The site on 8-oxo-dGTP diphosphatase from an Acidobacteriota bacterium posed a problem of mixed chemistry. Greasy leucines, prolines and aromatic rings lay among charged side chains and exposed backbone, so a binder had to cover nonpolar surface without stranding polar groups. The binder here was a 76-residue minibinder. All structures and binding outcomes came from computational prediction, and none was measured in an assay.

Target sequence: MRSAQSALSRLPDARHLPRLPLQPGPRRPNVVNQSAEPKIVTVVAAVLEEHGRICITTRPEGTHLAGYWEFPGGKVEPGEDPTEALIRELREELAVEIEVGPLLHRSNFSYPDRRVELSFYASRPKGVPTPQQGQELRWVKRDELTTLSFPPADKELIRKLANQAK

Starting binder sequence: NTIDFENGTITIKGVTYTVVEAQPLDEEETEFFLEVEDENGDEAFLLLEITEEGVNVYRQLGFEFEKVDMSPSYLQ

The predicted pose of the binder on its target:
């Protein structure tokens, strides 16, 4: 694992930017916890599998994540359950009906005012996924997943899926 | 809100995150996907974008990225 400082030193020369004092005035608590209770953002994603291959896409058009792959999905809307949300998202993103299976992996991460729960469900297509938002789509074998770039939030799922490769 | 490039930390709304890993998204290394941790060890994920106008930071909220106001407060 690369150190955080080594990684950040690869950014353009930041010496042109003034630095703020690390301890300006009285030190405040590291956690600013006087806002409203954190809102929960529930997110679902499909591990869509057919014929021993898993469907992955690029980021939707208009994002800043060039070259990253991801599993299709999105936010659960108010009043939806995870299955309803996933079916809706796959219709919107890939124009395909799906059958949603069991939960494979859940990732939790948080900010002072937001808590994100990201859940990955085994899924099967009922038709041919067809990108609707300018993304690229690939069908890959499980052991190929580790050769591709995914967001860090997906890292543990990728490891699990690749360990199941035949 | 501040960024400490030398020490690899980012402070957002009073919470200081240590950058655990940075993955460049482009060949020119102007965009980075950051894995970070707060002082409790709780994970979070950020996108760092370097432009001619300055540095932008976004928080990952699933498939969406929410821009964090880093204007004058990110001057180190």
């Amino acid at each position: 694992m690369r150190s955080a400082q080594s990684a950040l030193s690869r950014l353009p020369d930041a010496r042109h930017l003034p630095r703020l004092p690390l301890q300006p005035g009285p030190r405040r608590p590291n956690v600013v916890n006087q806002s409203a209770e954190p809102k929960i953002v529930t997110v679902v994603a499909a591990v869509l599998e057919e014929h021993g291959r898993i469907c992955i896409t690029t980021r939707p058009e208009g994002t800043h994540l060039a070259g990253y792959w991801e599993f299709p999905g999105g936010k659960v809307e108010p009043g939806e359950d995870p299955t309803e949300a996933l079916i809706r998202e796959l219709r919107e993103e890939l124009a395909v009906e799906i059958e949603v299976g069991p939960l494979l992996h859940r990732s939790n991460f948080s900010y002072p005012d937001r808590r994100v729960e990201l859940s990955f469900y085994a899924s099967r297509p009922k038709g041919v996924p067809t990108p609707q938002q300018g993304q690229e789509l690939r069908w890959v074998k499980r052991d190929e997943l580790t050769t591709l770039s995914f967001p860090p939030a997906d890292k543990e799922l990728i490891r699990k899926l690749a360990n199941q490769a035949k | 809100n501040t960024i400490d490039f030398e020490n690899g930390t980012i402070t957002i709304k009073g919470v200081t995150y240590t950058v655990v890993e940075a993955q460049p998204l482009d060949e020119e290394e102007t965009e980075f996907f950051l894995e970070v941790e707060d002082e409790n060890g709780d994970e979070a994920f950020l996108l760092l974008e370097i432009t001619e106008e300055g540095v932008n930071v976004y928080r990952q909220l699933g498939f969406e990225f929410e821009k964090v106001d880093m204007s004058p407060s990110y001057l180190q």

Each trial edited the running best, initially the starting design, and was compared with it. Edited residues belong to the binder, and the partners they touched belong to the target.

Trial 1 combined G14F, L25I and Y58H. The binder's loop residue Gly14 had no stable partner, Leu25 in another loop rested against the target's Leu65 and Tyr68, and Tyr58 on strand 6 grazed His64. The set was predicted to be neutral and was not kept. Phe14 reached the target's Pro29, Ile25 retained both partners, as might be expected of an isomer, and His58 made no lasting contact.

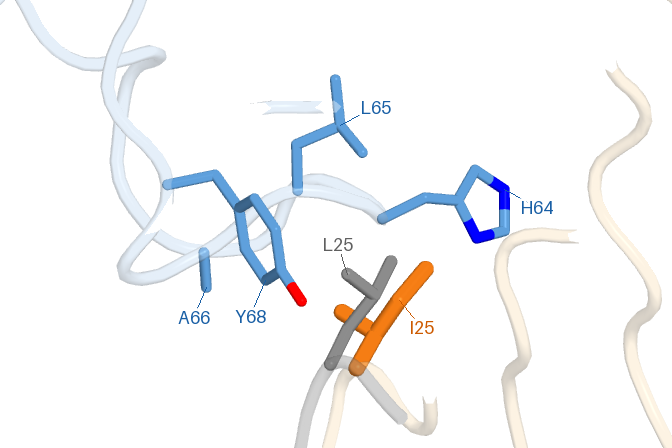
L25I beside the target's His64, Leu65, Ala66 and Tyr68, with the old side chain gray, the new one orange and target residues blue. Only one of the repeated predictions is pictured each time, with dashes for its possible hydrogen bonds; a bond that most other predictions lack is treated as absent in the text.

Trial 2 introduced P24T, V55M and Q76Y. The binder's Pro24 on strand 3 only brushed the target's Arg2, while Val55 on strand 6 and the terminal Gln76 had no regular partners. Predicted binding was essentially unchanged, and the edits were dropped. Met55 reached the target's Leu17, Thr24 skimmed Arg10 and Tyr76 remained free, suggesting that these positions were peripheral.

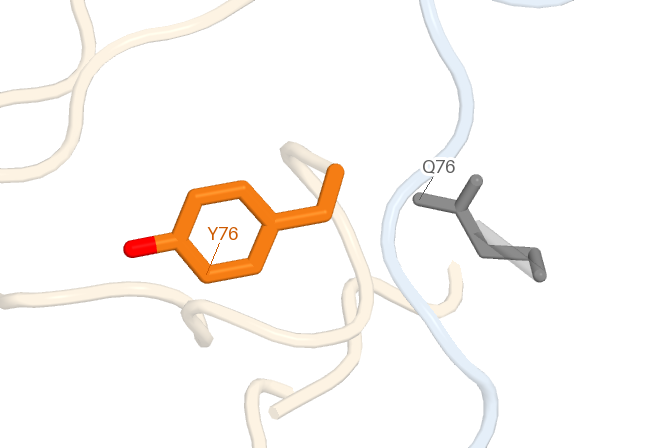
Q76Y, with the old binder overlaid on the new pose and no target residue near enough to be drawn.

Trial 3 made G62W, F63G and Q76F. In a binder loop, Gly62 lightly touched the target's Val43, Phe109 and Val116. Its neighbor Phe63 nestled among Val43, Ala45, Glu70, Phe71, Gly73 and Gly74, and Gln76 was free. The variant was predicted to bind worse and was discarded. Trp62 lay against the target's Val43, Gly63 retained only a backbone hydrogen bond to the target's Arg59, and Phe76 found no partner. Removing a well-enclosed ring was a plausible cause, although replacing a flexible glycine could also have strained the loop.

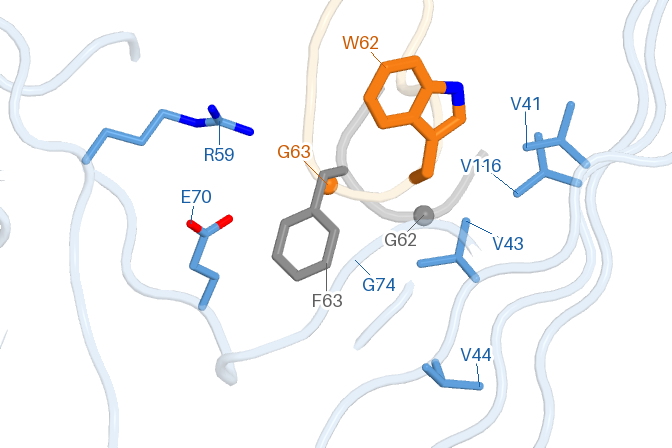
F63G and G62W near the target's Val41, Val43, Arg59, Glu70, Gly74 and Val116.

Trial 4 tested F5S alone, in a binder loop where phenylalanine covered the target's Leu11, Ala14 and Leu17. The edit was predicted to be tolerated, without a gain, and was not adopted. The binder shifted, and Ser5 kept only a glancing contact with Leu11. The ring apparently contributed less than its contacts implied.

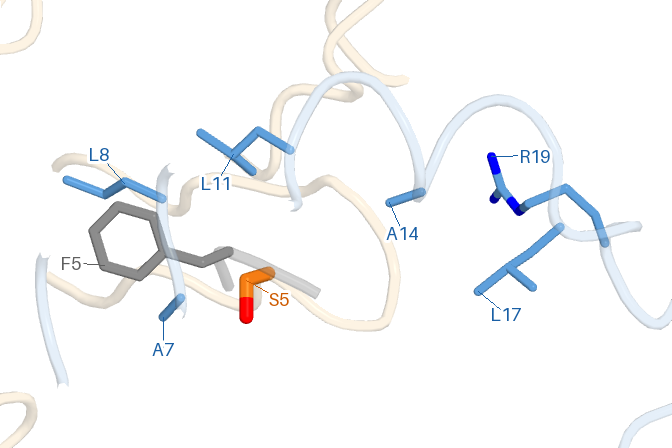
F5S near the target's Leu8, Leu11, Ala14 and Leu17.

Trial 5 replaced the same ring, still on that nonpolar patch, through F5R. Predicted binding was neither stronger nor weaker, so the starting design remained. Arg5 lay along the target's Leu8 and Leu11, and the repositioned binder gained hydrogen bonds to the target's Ser110 and Arg10. Acceptance of both serine and arginine suggested a permissive, partly exposed position.

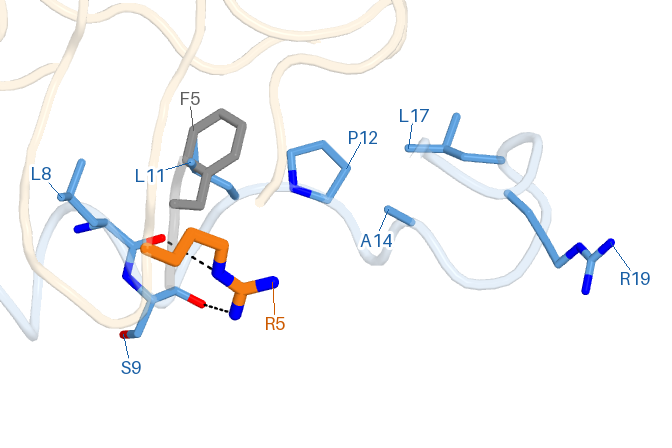
F5R near the target's Leu8, Leu11, Pro12, Ala14 and Leu17.

Trial 6 made F45L on binder strand 5. The phenylalanine had contacted the target's Phe109, Pro152 and Ala153 while its backbone hydrogen-bonded to Tyr111. This edit was predicted to be advantageous and became part of the running best. Leu45 held all of these except Pro152, and as the binder moved, its Ile50 and Val55 reached the target's Pro18 and Leu20. A smaller hydrophobic side chain may have let the strand seat more comfortably.

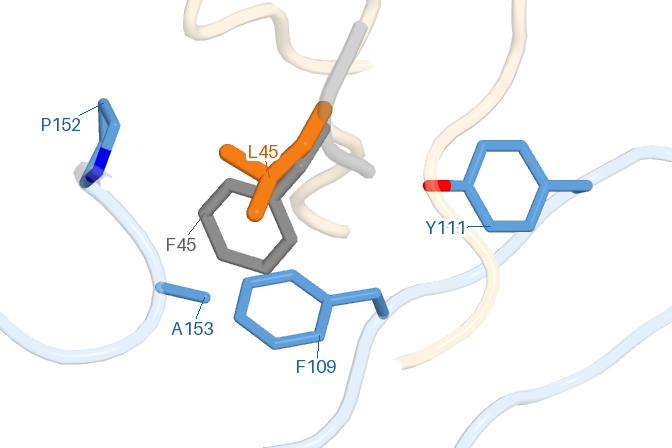
F45L with the target's Phe109, Tyr111, Pro152 and Ala153.

Trial 7 paired K13R with Q76F. The binder's loop residue Lys13 leaned on the target's Pro112 and formed a salt bridge with Asp113, whereas Gln76 had no partner. The pair was predicted to be neutral and was set aside. Arg13 reproduced both interactions, consistent with its conserved charge, and Phe76 stayed unengaged.

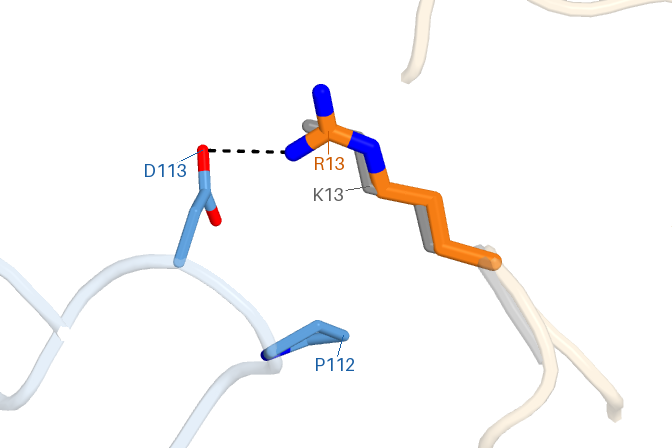
K13R beside the target's Pro112 and Asp113, with the old binder overlaid on the new pose.

Trial 8 brought together N7D, E35Y and Q60E. The binder's loop residue Asn7 grazed the target's Leu8. Glu35 on strand 4 touched Pro152 and formed a salt bridge with Lys155, and Gln60 on strand 6 made a backbone hydrogen bond to Tyr111. A large predicted loss followed, and none of the edits was retained. Asp7 had no stable contact, Tyr35 merely brushed Lys155, and Glu60 kept its hydrogen bond while reaching Ala153. The broken salt bridge was a reasonable suspect, but placing a carboxylate against alanine could also have been costly.

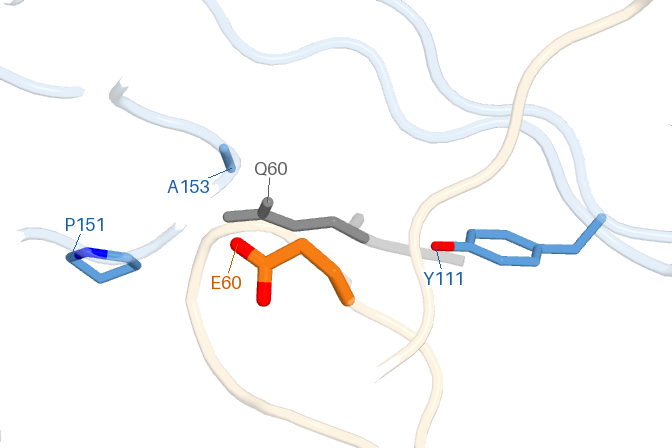
Q60E with the target's Tyr111, Pro151 and Ala153.

Trial 9 examined R59Y on binder strand 6. The arginine had rested on the target's Tyr111 and paired with Asp113, but it also sat near the like-charged Arg114. Predicted binding was stronger, and the edit was carried forward. Tyr59 gave up the salt bridge and lay against Tyr111 and Pro112, and the binder's Ile12 also reached Pro112. Relief of charge repulsion, perhaps helped by nonpolar contact, seemed to outweigh the lost ion pair.

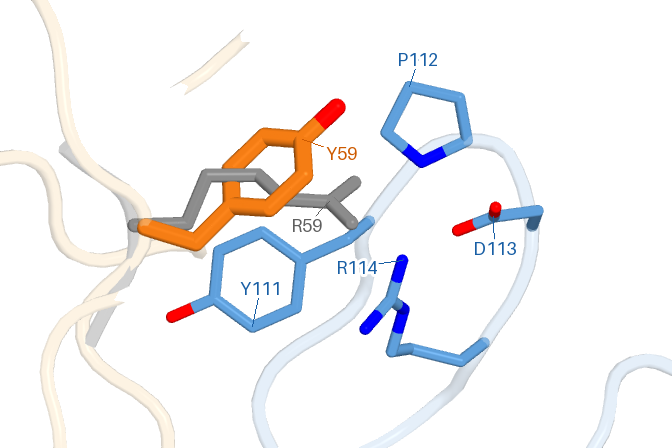
R59Y with the target's Tyr111, Pro112, Asp113 and Arg114.

Trial 10 made I12W on binder strand 2, where isoleucine now touched the target's Pro112. The edit was predicted to be deleterious and was rejected. Trp12 contacted both Tyr111 and Pro112, but the binder's Tyr59 lost Pro112, its Leu61 lost Tyr111, and its Glu64 lost a salt bridge to the target's Lys75. The bulky indole probably displaced its neighbors, and their new contacts did not appear to compensate.

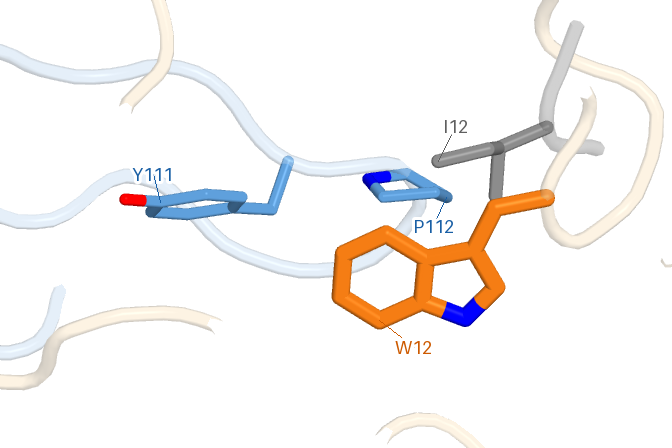
I12W against the target's Tyr111 and Pro112.

Trial 11 joined K13M with Y59Q. The binder's Lys13 had engaged the target's Pro112 and Asp113, and its Tyr59 covered Tyr111 and Pro112. Together the edits were predicted to be tolerated, leaving the running best as it was. Met13 kept Pro112 without the salt bridge, Gln59 kept Tyr111, and the binder's Tyr17 gained a hydrogen bond to the backbone of the target's Ser110. Because glutamine is also uncharged, removing the charge at binder position 59 may have mattered more than adding a ring, although the accompanying edit clouded that inference.

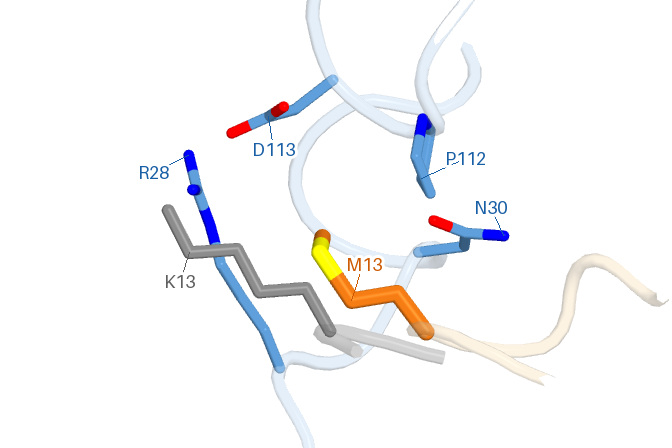
K13M with the target's Arg28, Asn30, Pro112 and Asp113.

Trial 12 applied L25F and F33I. The binder's Leu25 touched the target's Leu65 and Tyr68, and Phe33 on strand 4 touched Leu65, Pro151 and Pro152. There was no clear predicted gain or loss, and the pair was not kept. Phe25 added Pro152 to its partners, while Ile33 gave up Pro151. Hydrophobic bulk seemed simply to have been redistributed over one patch.

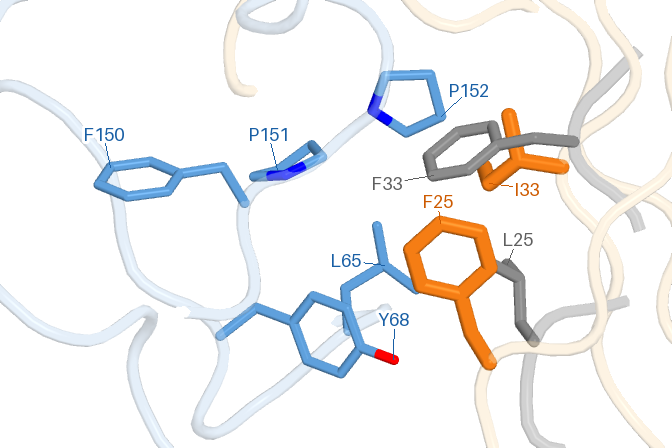
L25F and F33I with the target's Leu65, Tyr68, Phe150, Pro151 and Pro152.

Trial 13 combined K13M with L25K. The binder's Lys13 still contacted the target's Pro112 and Asp113, and Leu25 still lay on Leu65 and Tyr68. The pair was predicted to be beneficial, and both edits entered the running best. Met13 retained only Pro112. Lys25 ran alongside the target's His64 and Tyr68, hydrogen-bonding to the His64 backbone and, through its own backbone, to Tyr68. Lysine offers a nonpolar stem and a donor tip, which may have suited this loop better than the purely hydrophobic residues tried there, but neither edit was tested alone.

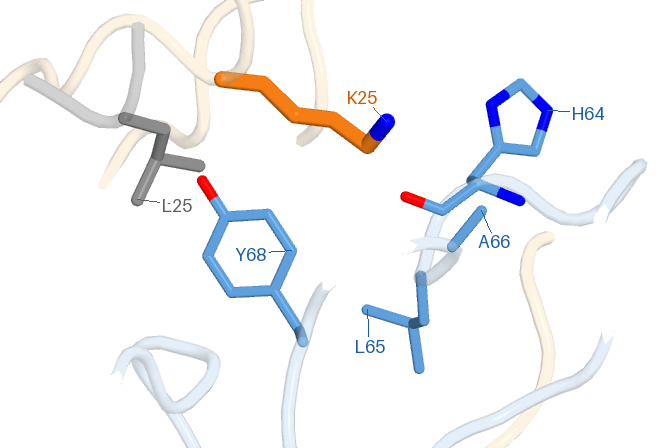
L25K with the target's His64, Leu65, Ala66 and Tyr68.

Trial 14 comprised L48M, Q60D and F65Y. The binder's Leu48 on strand 5 scarcely reached the target's Leu11, Gln60 made its backbone hydrogen bond to Tyr111, and Phe65 on strand 7 lay against His64 and Leu65. This variant was predicted to bind better and became the running best. Met48 made fuller contact with Leu11, while Asp60 and Tyr65 preserved their predecessors' interactions. Methionine's longer reach may have helped, though the edits could not be separated. Unlike the earlier glutamate, Asp60 did not contact the target's Ala153.

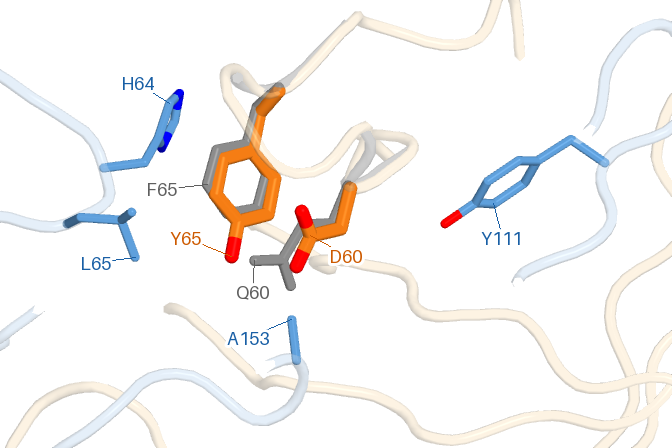
Q60D and F65Y with the target's His64, Leu65, Tyr111 and Ala153, the old binder overlaid on the new pose.

Trial 15 introduced L45R, where the binder's leucine by then contacted the target's Phe109, Pro152 and Ala153 and hydrogen-bonded to Tyr111 through its backbone. The edit was predicted to be damaging and was dropped. Arg45 lost Ala153 and brought positive charge near the target's Lys155, whose salt bridge with the binder's Glu21 disappeared. Repulsion and a poor match to the nonpolar surroundings were the likely causes.

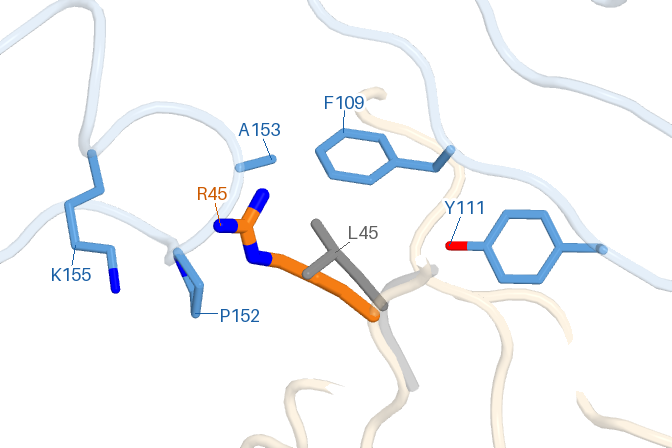
L45R with the target's Phe109, Tyr111, Pro152, Ala153 and Lys155.

Trial 16 changed three binder loop residues through F5Y, E53D and S71A. Phe5 covered the target's Leu8, Leu11 and Ala14, Glu53 brushed Pro18 and Leu20, and Ser71 brushed Leu22. Predicted binding stayed about level, and the running best stood. Tyr5 traded Leu8 for Leu17, Asp53 made a backbone hydrogen bond to Gln23, and Ala71 skimmed Arg27, Arg28 and Pro29. These contacts near the target's N-terminus appeared easily exchanged.

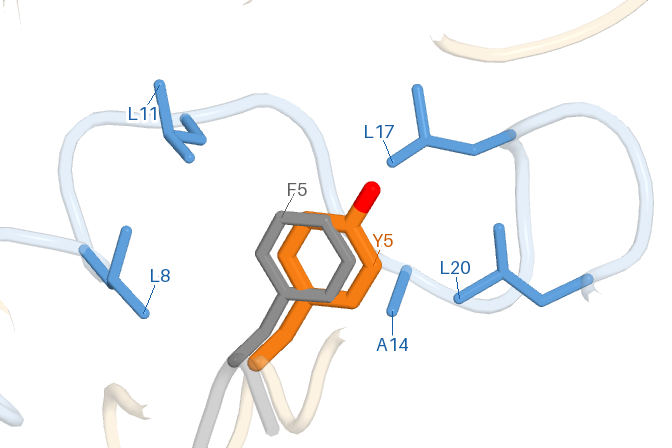
F5Y near the target's Leu8, Leu11, Ala14, Leu17 and Leu20.

Trial 17 paired M13A with A44E. The binder's Met13 rested on the target's Pro112, and Ala44 on strand 5 rested on Tyr111. Predicted binding was weaker, so both edits were discarded. Ala13 still touched Pro112, while Glu44 left Tyr111 for Phe109 and Ser110, hydrogen-bonding to the latter's backbone. The binder's Tyr17 lost its hold on Ser110 and Pro112, and its Glu21 lost the salt bridge to Lys155. Glutamate may have crowded the strand contact, although shortening residue 13 could have contributed.

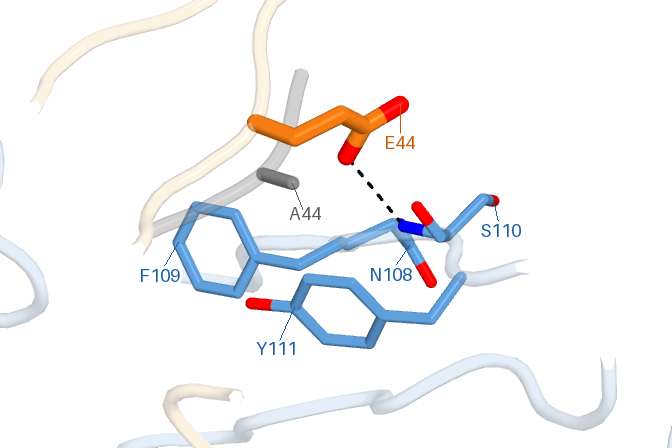
A44E with the target's Asn108, Phe109, Ser110 and Tyr111.

The overall best was the design from trial 14, carrying K13M, L25K, F45L, L48M, R59Y, Q60D and F65Y. It was predicted to bind far better than the starting design, with a confidently modelled interface.

Final binder sequence: NTIDFENGTITIMGVTYTVVEAQPKDEEETEFFLEVEDENGDEALLLMEITEEGVNVYYDLGFEYEKVDMSPSYLQ

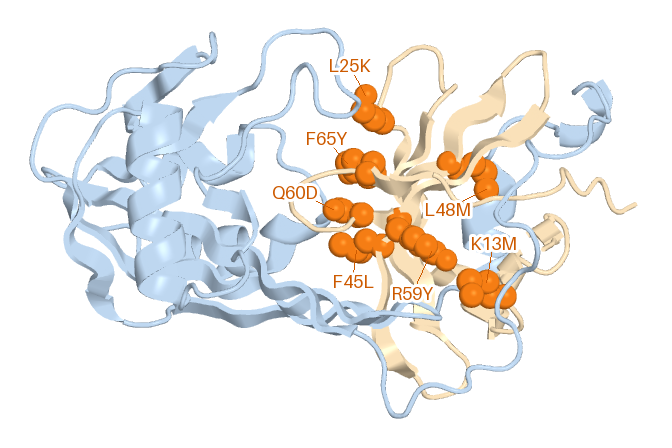
The whole final complex, with the target pale blue, the binder pale orange and side chains that differ from the start shown as orange spheres.

The predictions favored an interface centered on the target's Phe109 to Pro112, held by backbone hydrogen bonds from binder positions 43, 45 and 60. The clearest side-chain preferences were for a medium-sized hydrophobic residue at binder position 45, facing the target's Phe109 and Ala153, and an uncharged residue such as tyrosine at 59, near Arg114. Binder position 12 favored isoleucine over tryptophan.

Evidence from combined edits was less certain. It supported a small residue at binder position 44, a ring at 63, lysine at 25 for the target's His64 loop, methionine at 48 for Leu11, and acids at 21 and 35 for Lys155. Binder position 5 accepted varied chemistry, and salt bridges to the target's Asp113 appeared dispensable. The features to avoid were positive charge beside the target's Arg114 or Lys155, and bulk that displaced established contacts around Tyr111 and Pro112.